The target is a beta-hydroxyacyl-ACP dehydratase from Streptomyces, possibly a single domain of the enzyme.

Target sequence: MSTATEVGTRAEVPHGFDRLVELVPGERAVAVRNIPATLPVFDHHFPRHPILPGVLLLESMADLAKAVAGGDPAGWRLASVRGVRWKHFVAPGDQVEITVEVTARTQQTTDVRTTARVEGRVVAAARLLTLVSADEPREGTA

The site spans a helix, neighbouring strands and several loops. The starting binder is an 83-residue minibinder.

Starting sequence: GNPFFYFFFELMENEEITEEAFRKLLRLYRKIARARKKLRTSKDREELEKELKRLKKELVRVFRKFFPGFKDFENFEDFVFYF

The two are predicted to dock like this:
């Protein structure tokens, strides 16, 4: 079985991912991130029980959502995530498949549902991840 | 699975992760990772261990600010690092 890095999916792979499986702009995307054992976070999180921090998985979800939202990814920023579920730990050697599906869109926002899977099993999900145009003022930054 | 693990997940499901929370937590996790990497190879271990202690305390403080429902949870400080 060929990996995404060999043929056809190398072009336009979103930042932070190793393989793009599907991209329907404005609608959905599926991409794979390999979790190598050499990631520095595993040296201390945790020495005998390495686990990918959930915030890094959320970052990957947000990055794929920006790719689905379109345009320059820097034109979007994460506004919030709601309904997050952490069902299983993600460990070194895992291939994490992230699915993002757009559920609503305005001129200033893109709402998505996200799911992360390892070997077909859901390991994390977010019911609502909201991107906002980077031109919008941050709430509470005065 | 682990019953404690599912209890943690149910608490997180009822919380909103704001941009401020996400940005602060991500920045702190990255600072901790960099400091621990330096600690593996540095001769200045005392200063780096002091910095790590400070960063871990800040991580717990930020987590408690944004997720107050966890405040009395047994082993809370250990579980902050799973997030």
């Amino acid at each position: 079985m060929s990996t995404a890095t060999e043929v056809g999916t190398r072009a336009e792979v979103p930042h932070g991912f190793d393989r793009l499986v599907e991209l329907v702009p404005g609608e959905r995307a599926v991409a794979v991130r390999n979790i190598p054992a050499t990631l520095p976070v595993f040296d201390h999180h945790f020495p005998r029980h390495p686990i990918l921090p959930g915030v890094l998985l959320l970052e990957s979800m947000a990055d794929l959502a920006k790719a689905v939202a379109g345009g320059d990814p820097a034109g979007w920023r994460l506004a919030s995530v709601r309904g997050v579920r952490w069902k299983h730990f993600v460990a070194p050697g895992d291939q994490v498949e992230i699915t993002v599906e757009v559920t609503a869109r305005t001129q200033q926002t893109t709402d998505v549902r996200t799911t992360a899977r390892v070997e077909g099993r859901v390991v994390a999900a977010a019911r609502l991840l909201t991107l906002v145009s980077a031109d919008e003022p941050r709430e509470g930054t005065a | 699975g682990n019953p404690f693990f599912y209890f943690f997940f149910e608490l997180m499901e009822n919380e909103e992760i704001t941009e401020e929370a996400f940005r602060k937590l991500l920045r702190l996790y990255r600072k901790i990772a960099r400091a621990r990497k330096k600690l593996r190879t540095s001769k200045d271990r005392e200063e780096l261990e002091k910095e790590l202690k400070r960063l871990k305390k800040e991580l717990v403080r930020v987590f408690r600010k944004f997720f107050p429902g966890f405040k009395d949870f047994e082993n809370f400080e250990d579980f902050v690092f799973y997030f």

All structures and outcomes here are model predictions, and none has been tested by experiment. Each mutant is built from, and compared with, the best design so far, called the reference. Mutated positions always belong to the binder.

Do L to I at position 25 and R to M at position 36 bring about stronger binding than that of the starting design?

Prediction: Yes, stronger binding results. Both positions lie in the binder's second helix. L25 only grazes target V55, whereas I25 rests against it. M36 keeps the contact R36 makes with target H44 and adds P40 and V41, nonpolar partners that plausibly suit an uncharged chain. Binder R40 also gains a hydrogen bond to the backbone of target T38, although binder E13 loses one to target V84. Either mutation could be responsible, and both enter the reference.

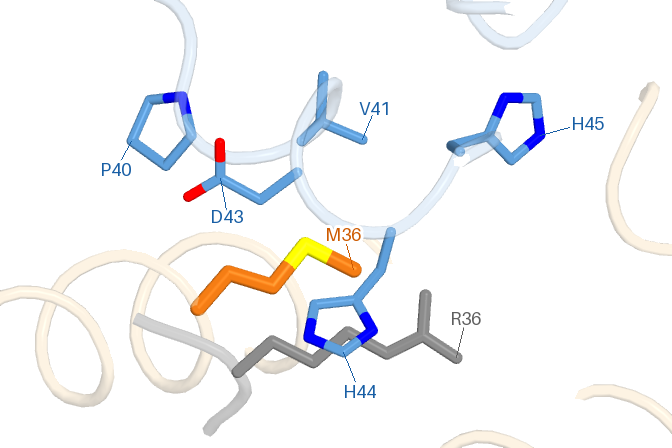
R to M at position 36 near target P40, V41, D43, H44 and H45, with the old side chain gray, the new one orange and target residues blue. Only one of the repeated predictions is pictured each time, with dashes for its possible hydrogen bonds; a bond that most other predictions lack is treated as absent in the text.

Is the version with E to R at position 15 and L to H at position 26 a better binder than the reference?

Prediction: No, it is a far poorer binder. The mutant has no reliable placement on the target, so only the old contacts offer clues. Binder E15, in a strand, is peripheral, but L26 in the second helix lies against target V55 and E59. A polar ring beside V55 is the likelier problem.

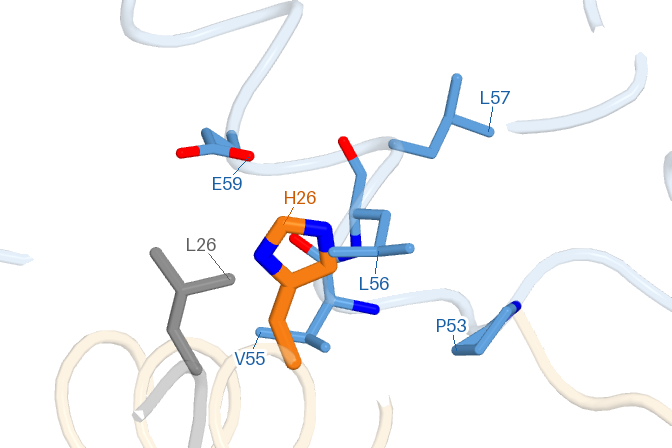
L to H at position 26 near target P53, V55, L56 and E59, with the mutant laid onto the reference pose.

Determine whether binding rises after F to W at position 9, T to I at position 18 and R to K at position 40.

Prediction: No, it falls. In the first helix, W9 still meets target W86 but trades F89 for K87. Position 18 remains marginal. K40 keeps the salt bridge to target D43 but loses the hydrogen bond to T38 and the contact with P40. Lysine lacks arginine's broad, hydrogen-bonding tip, which may account for part of the decline.

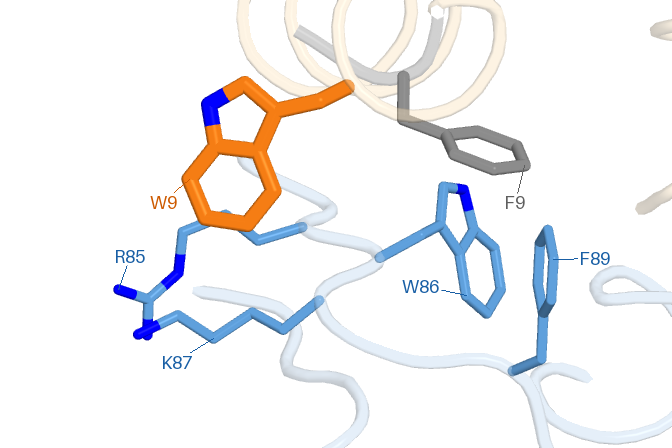
F to W at position 9 near target R85, W86, K87 and F89.

Do E to L at position 19, Y to F at position 82 and F to V at position 83 strengthen binding?

Prediction: No; binding roughly matches the reference. L19 gives up salt bridges to target R77 and R138 and a backbone bond to A79, lying instead against L78, A79 and V81. Binder F82 leaves target F46, I51 and F89 but takes over the backbone bond to G54, while the small V83 at the chain's end only skims the surface. New contacts from the binder's first helix may offset these losses. The reference stands.

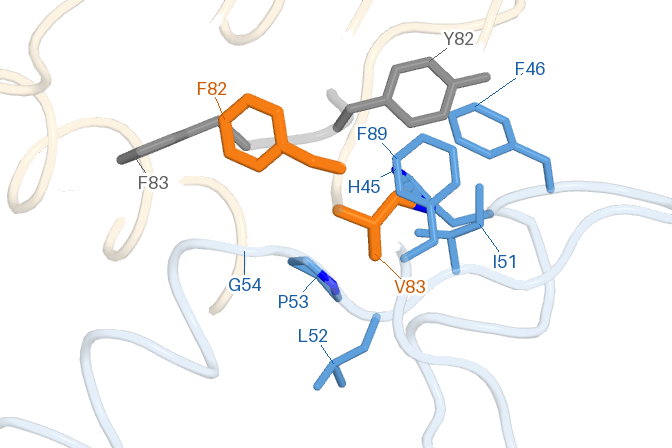
Y to F at position 82 and F to V at position 83 near target H45, F46, I51, G54 and F89.

Would the binder be better with F to Y at position 9, Y to W at position 82 and F to I at position 83?

Prediction: No, it is a poorer binder. Y9, like W9, swaps target F89 for K87. Binder W82 keeps target F46 and I51 but exchanges F89 for H49. I83 bonds to target H45 through its backbone and abandons G54, V55, L58 and W86. Binder M36 and K37 also slip off target P40. The losses are too widespread to assign to one mutation.

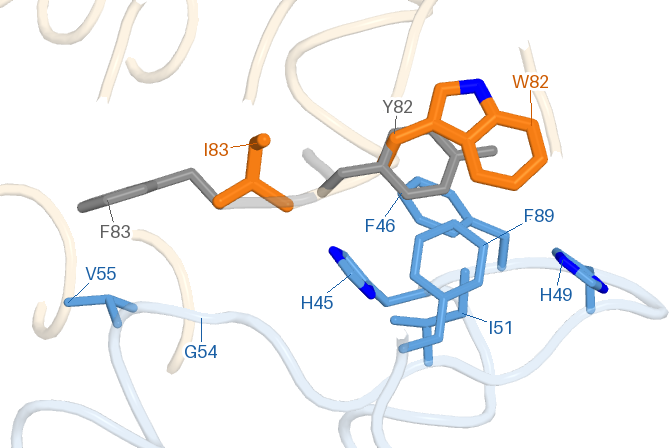
Y to W at position 82 and F to I at position 83 near target H45, F46, H49, I51, G54 and F89.

Determine whether binding rises after I to V at position 25 and F to Q at position 81.

Prediction: No, it falls. Binder V25 still reaches target V55. In the fourth helix, F81 leans on target H45 and bonds to it through the backbone, whereas Q81 merely brushes F46. Binder Y82 and F83 lose contacts too, suggesting that the ring at position 81 helps seat this end of the chain.

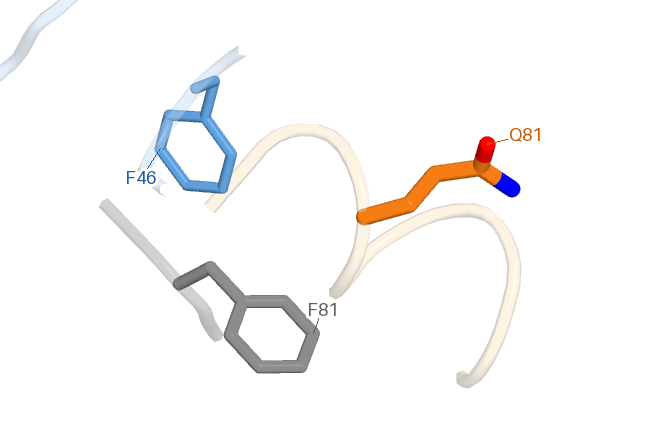
F to Q at position 81 near target F46, with the old binder laid onto the new pose.

Do F to E at position 22, R to P at position 30 and Y to V at position 82 bring about stronger binding?

Prediction: No, binding weakens sharply. No trustworthy complex emerges, and each mutation offers a possible cause. E22 puts a charge where phenylalanine lies among target V55, L58, E59 and L78. P30 removes a salt bridge to target E59 and may kink the second helix. V82 removes the ring that meets target F46, I51 and F89.

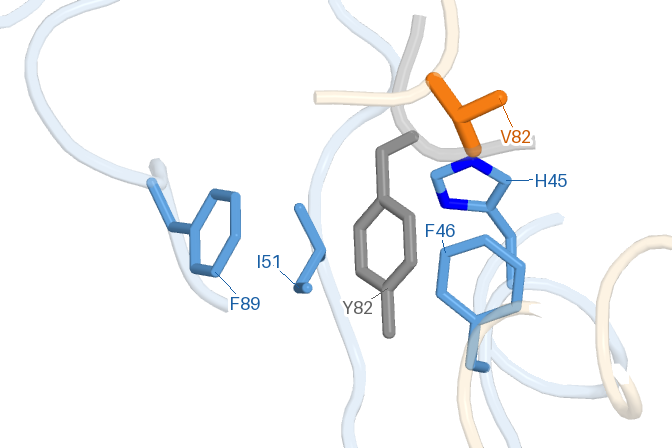
Y to V at position 82 near target H45, F46, I51 and F89.

Is the mutant with F to Q at position 9, E to K at position 13 and F to R at position 81 the better binder?

Prediction: No, it is poorer. Binder Q9 leaves the aromatic target residues W86 and F89 for R85. K13, also in the first helix, loses the salt bridge to target R85 and brings a like charge to that area. R81 keeps the backbone bond to target H45 and shifts its side chain to F46. The lost aromatic packing and the charge reversal may both contribute.

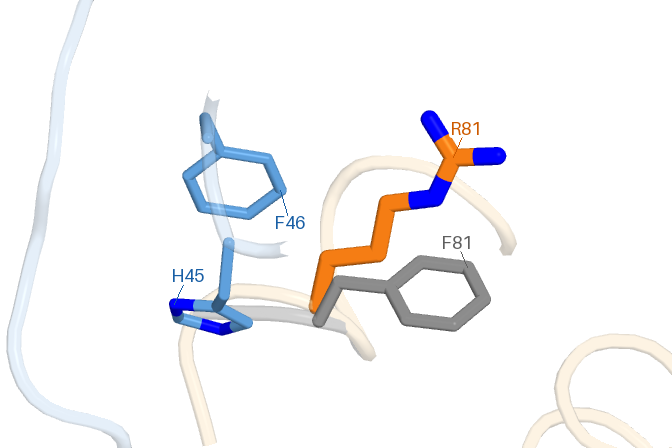
F to R at position 81 near target H45 and F46.

Determine whether binding rises after I to V at position 25, L to Q at position 26 and Y to R at position 82.

Prediction: No, it falls steeply. The mutant's position on the target is uncertain. Binder Q26 brings a polar group to target V55, echoing H26, while R82 brings a charge to the nonpolar F46, I51 and F89. Either mismatch could explain the result, and the smaller V25 may add to it.

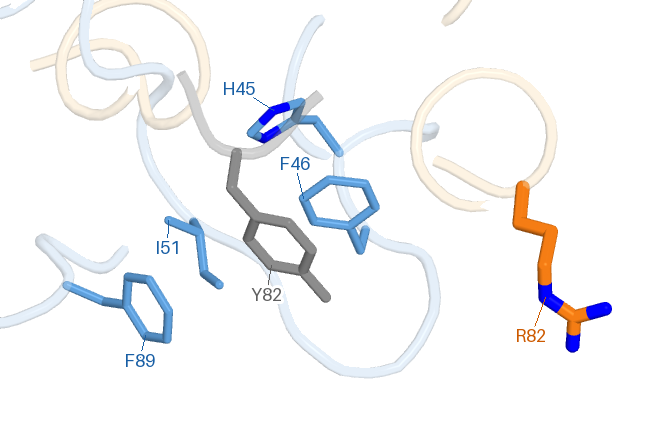
Y to R at position 82 near target H45, F46, I51 and F89, with the mutant laid onto the reference pose.

Do R to Y at position 23 and K to I at position 37 make binding stronger?

Prediction: No; binding is about equal to the reference. Both lie in the second helix. Y23 removes a positive charge near target R138, touches L78 and hydrogen bonds to its backbone. I37 meets target P40 as lysine does. The new contacts look favorable and do not explain the lack of gain. Neither mutation is kept.

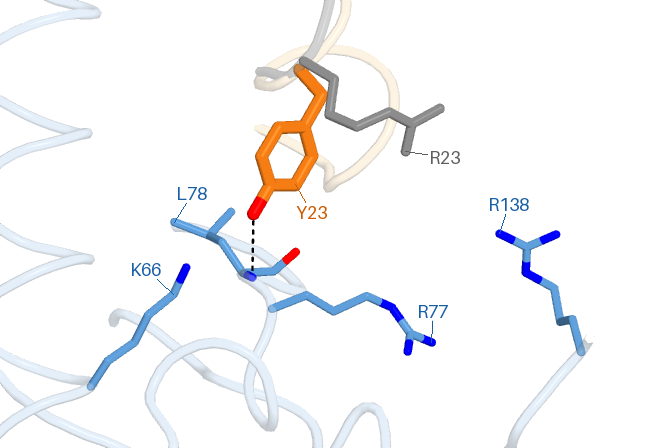
R to Y at position 23 near target K66, R77, L78 and R138.

Does a better binder result from F to H at position 9, E to D at position 19 and F to L at position 22?

Prediction: No, a much poorer one. The mutant finds no dependable pose. Binder D19 may be too short for target R77 and R138, but the earlier L19 mutant loses those salt bridges without a predicted penalty. Suspicion therefore also falls on L22, which may underfill the space by target V55, L58 and L78, and on the more polar H9 beside target W86.

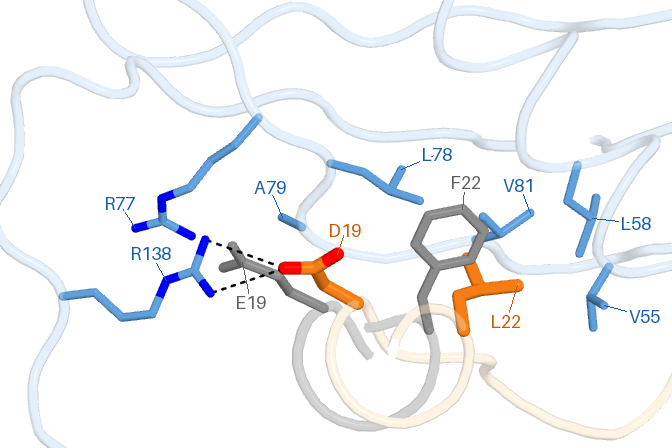
E to D at position 19 and F to L at position 22 near target V55, L58, R77, L78, A79 and R138.

Determine whether binding rises after K to M at position 37, L to H at position 52 and K to H at position 56.

Prediction: No, it stays roughly flat. Binder M37 preserves the contact with target P40. In the third helix, H52 meets target H44 as leucine does, and H56 loses only a glancing contact with it. These positions seem tolerant, and the reference is unchanged.

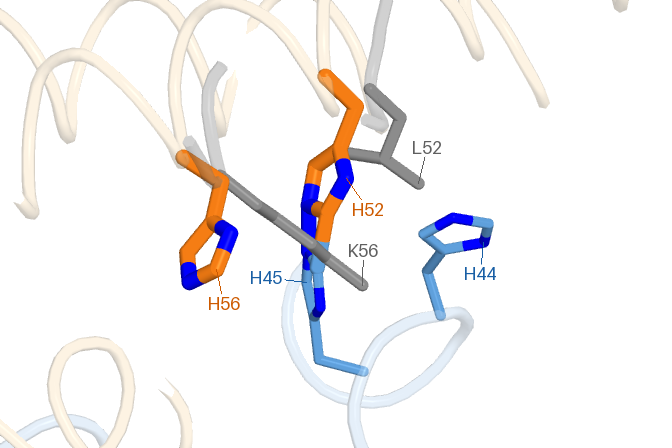
L to H at position 52 and K to H at position 56 near target H44 and H45.

Do E to S at position 13, E to A at position 16 and F to H at position 81 bring about stronger binding?

Prediction: No, binding weakens greatly. Binder S13 hydrogen bonds to the backbone of target V84 but loses the salt bridge to R85. A16, in the binder's strand, still touches target R82 but cannot pair with its charge. H81 has no lasting contact, and binder Y82 and F83 loosen as well. Weakening two separate parts of the interface together probably explains the size of the drop.

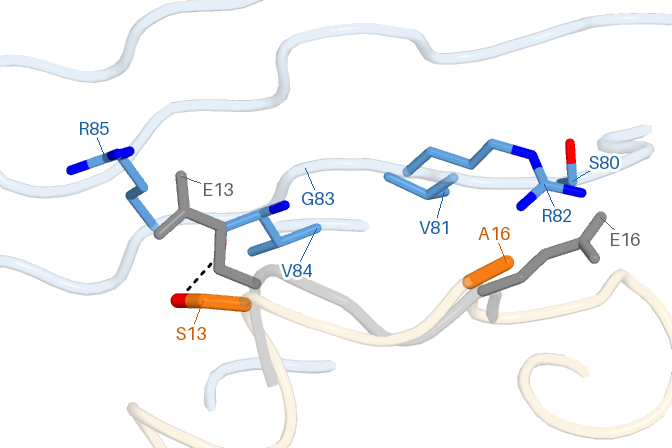
E to S at position 13 and E to A at position 16 near target S80, R82, G83, V84 and R85.

Is the version with Y to T at position 29 and P to K at position 68 a better binder than the reference?

Prediction: Yes, it is the better binder. In the second helix, T29 meets target P53 and V55 just as the bulkier tyrosine does. Position 68, in a loop, has no stable target contact before or after. Binder R40 moves from target P40 toward D43, and binder R23 is no longer close to target R138, but the contacts give no clear explanation. Both mutations join the reference.

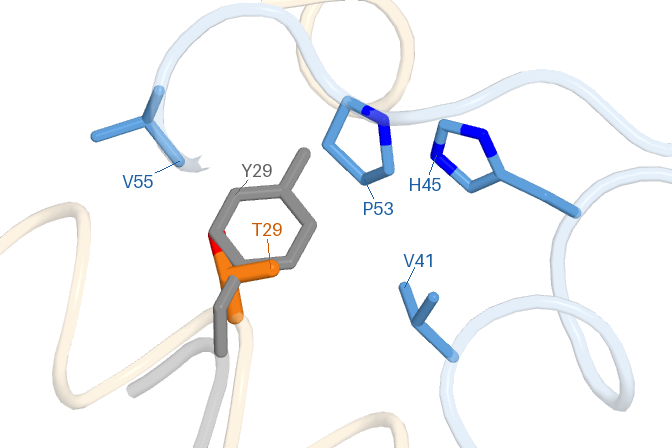
Y to T at position 29 near target V41, H45, P53 and V55.

Determine whether binding rises after A to L at position 33, M to L at position 36 and F to L at position 83.

Prediction: No, it stays about level. In the second helix, L33 keeps target V41 and extends to L56, while L36 retains H44 and trades D43 for V41. Binder L83 holds target W86 but loses L58 and the backbone bonds to G54 and V55. Gains and losses may cancel, and the mutant is set aside.

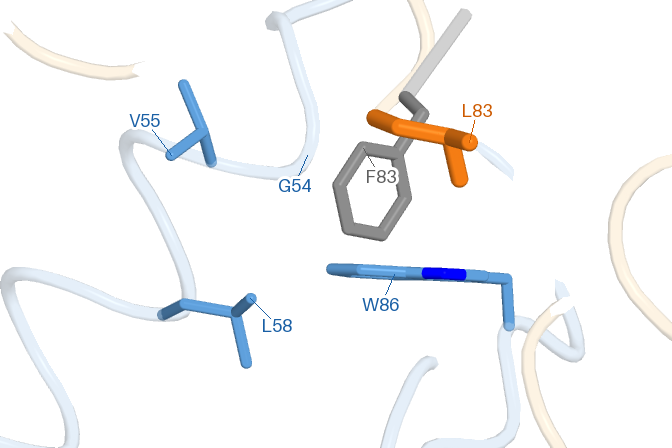
F to L at position 83 near target G54, V55, L58 and W86.

Do F to L at position 5, A to M at position 33 and F to L at position 83 bring about stronger binding?

Prediction: Yes, stronger binding results. Binder L5, in the first helix, keeps target F89, which binder F9 now reaches as well. M33 exchanges target V41 for L56, and L83 sits only lightly against G54, V55 and W86. Binder R40 and F81 pick up target P40 and P53, respectively. The previous mutant also has L83 and a contact with target L56, so the difference may lie in L5, methionine's flexibility at position 33 or the retained M36. All three mutations are kept.

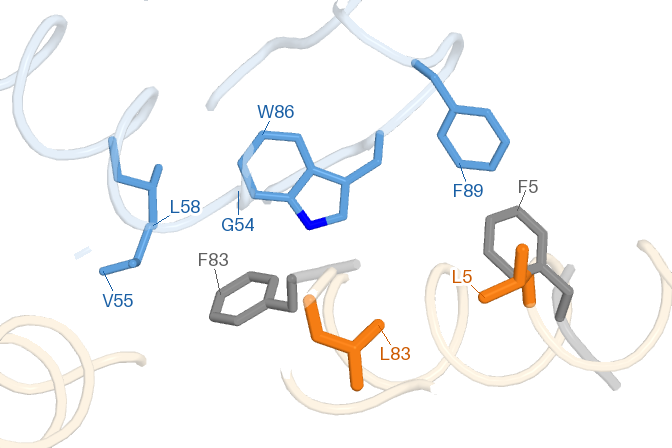
F to L at positions 83 and 5 near target G54, V55, L58, W86 and F89.

This mutant is the best design overall, with a confidently modelled interface and far better predicted binding than the start. It carries L5, I25, T29, M33, M36, K68 and L83.

Final sequence: GNPFLYFFFELMENEEITEEAFRKILRLTRKIMRAMKKLRTSKDREELEKELKRLKKELVRVFRKFFKGFKDFENFEDFVFYL

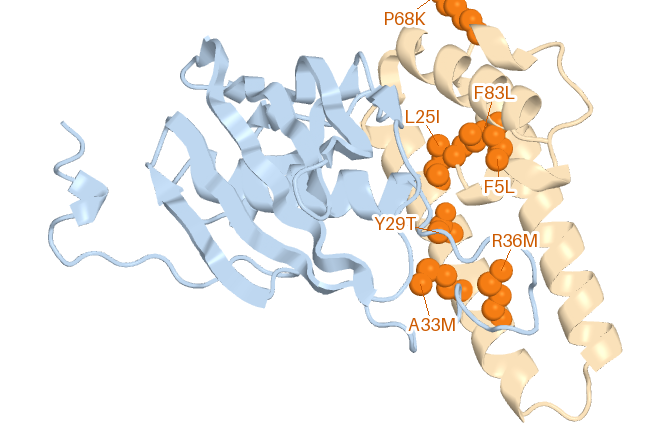
The final complex, with the target pale blue, the binder pale orange and side chains that differ from the start as orange spheres.

Because the mutations come in groups, preferences at single positions are inferences. The predictions favor a largely nonpolar face on the binder's second helix: F22, I25 and L26, with T29 alongside, around target V55, then M33 against target L56 and M36 against P40 and V41. They also favor phenylalanine at binder position 9, by target W86 and F89, and at position 81, with tyrosine or phenylalanine at position 82.

Around this packing, the favored designs keep binder E13 near target R85, E16 paired with R82, R30 with E59, and R40 with D43 and the nearby backbone. Binder I17 and E19 bond to the backbone of the target's strand, although E19's salt bridges appear replaceable. Binder positions 23, 37, 52 and 56 seem permissive, and position 83 need not be aromatic.

The predictions argue against polar or charged replacements at binder positions 9, 22, 26, 81 and 82, larger rings at position 9, a smaller side chain at position 22, proline at position 30, and removing the acids at positions 13 and 16 together.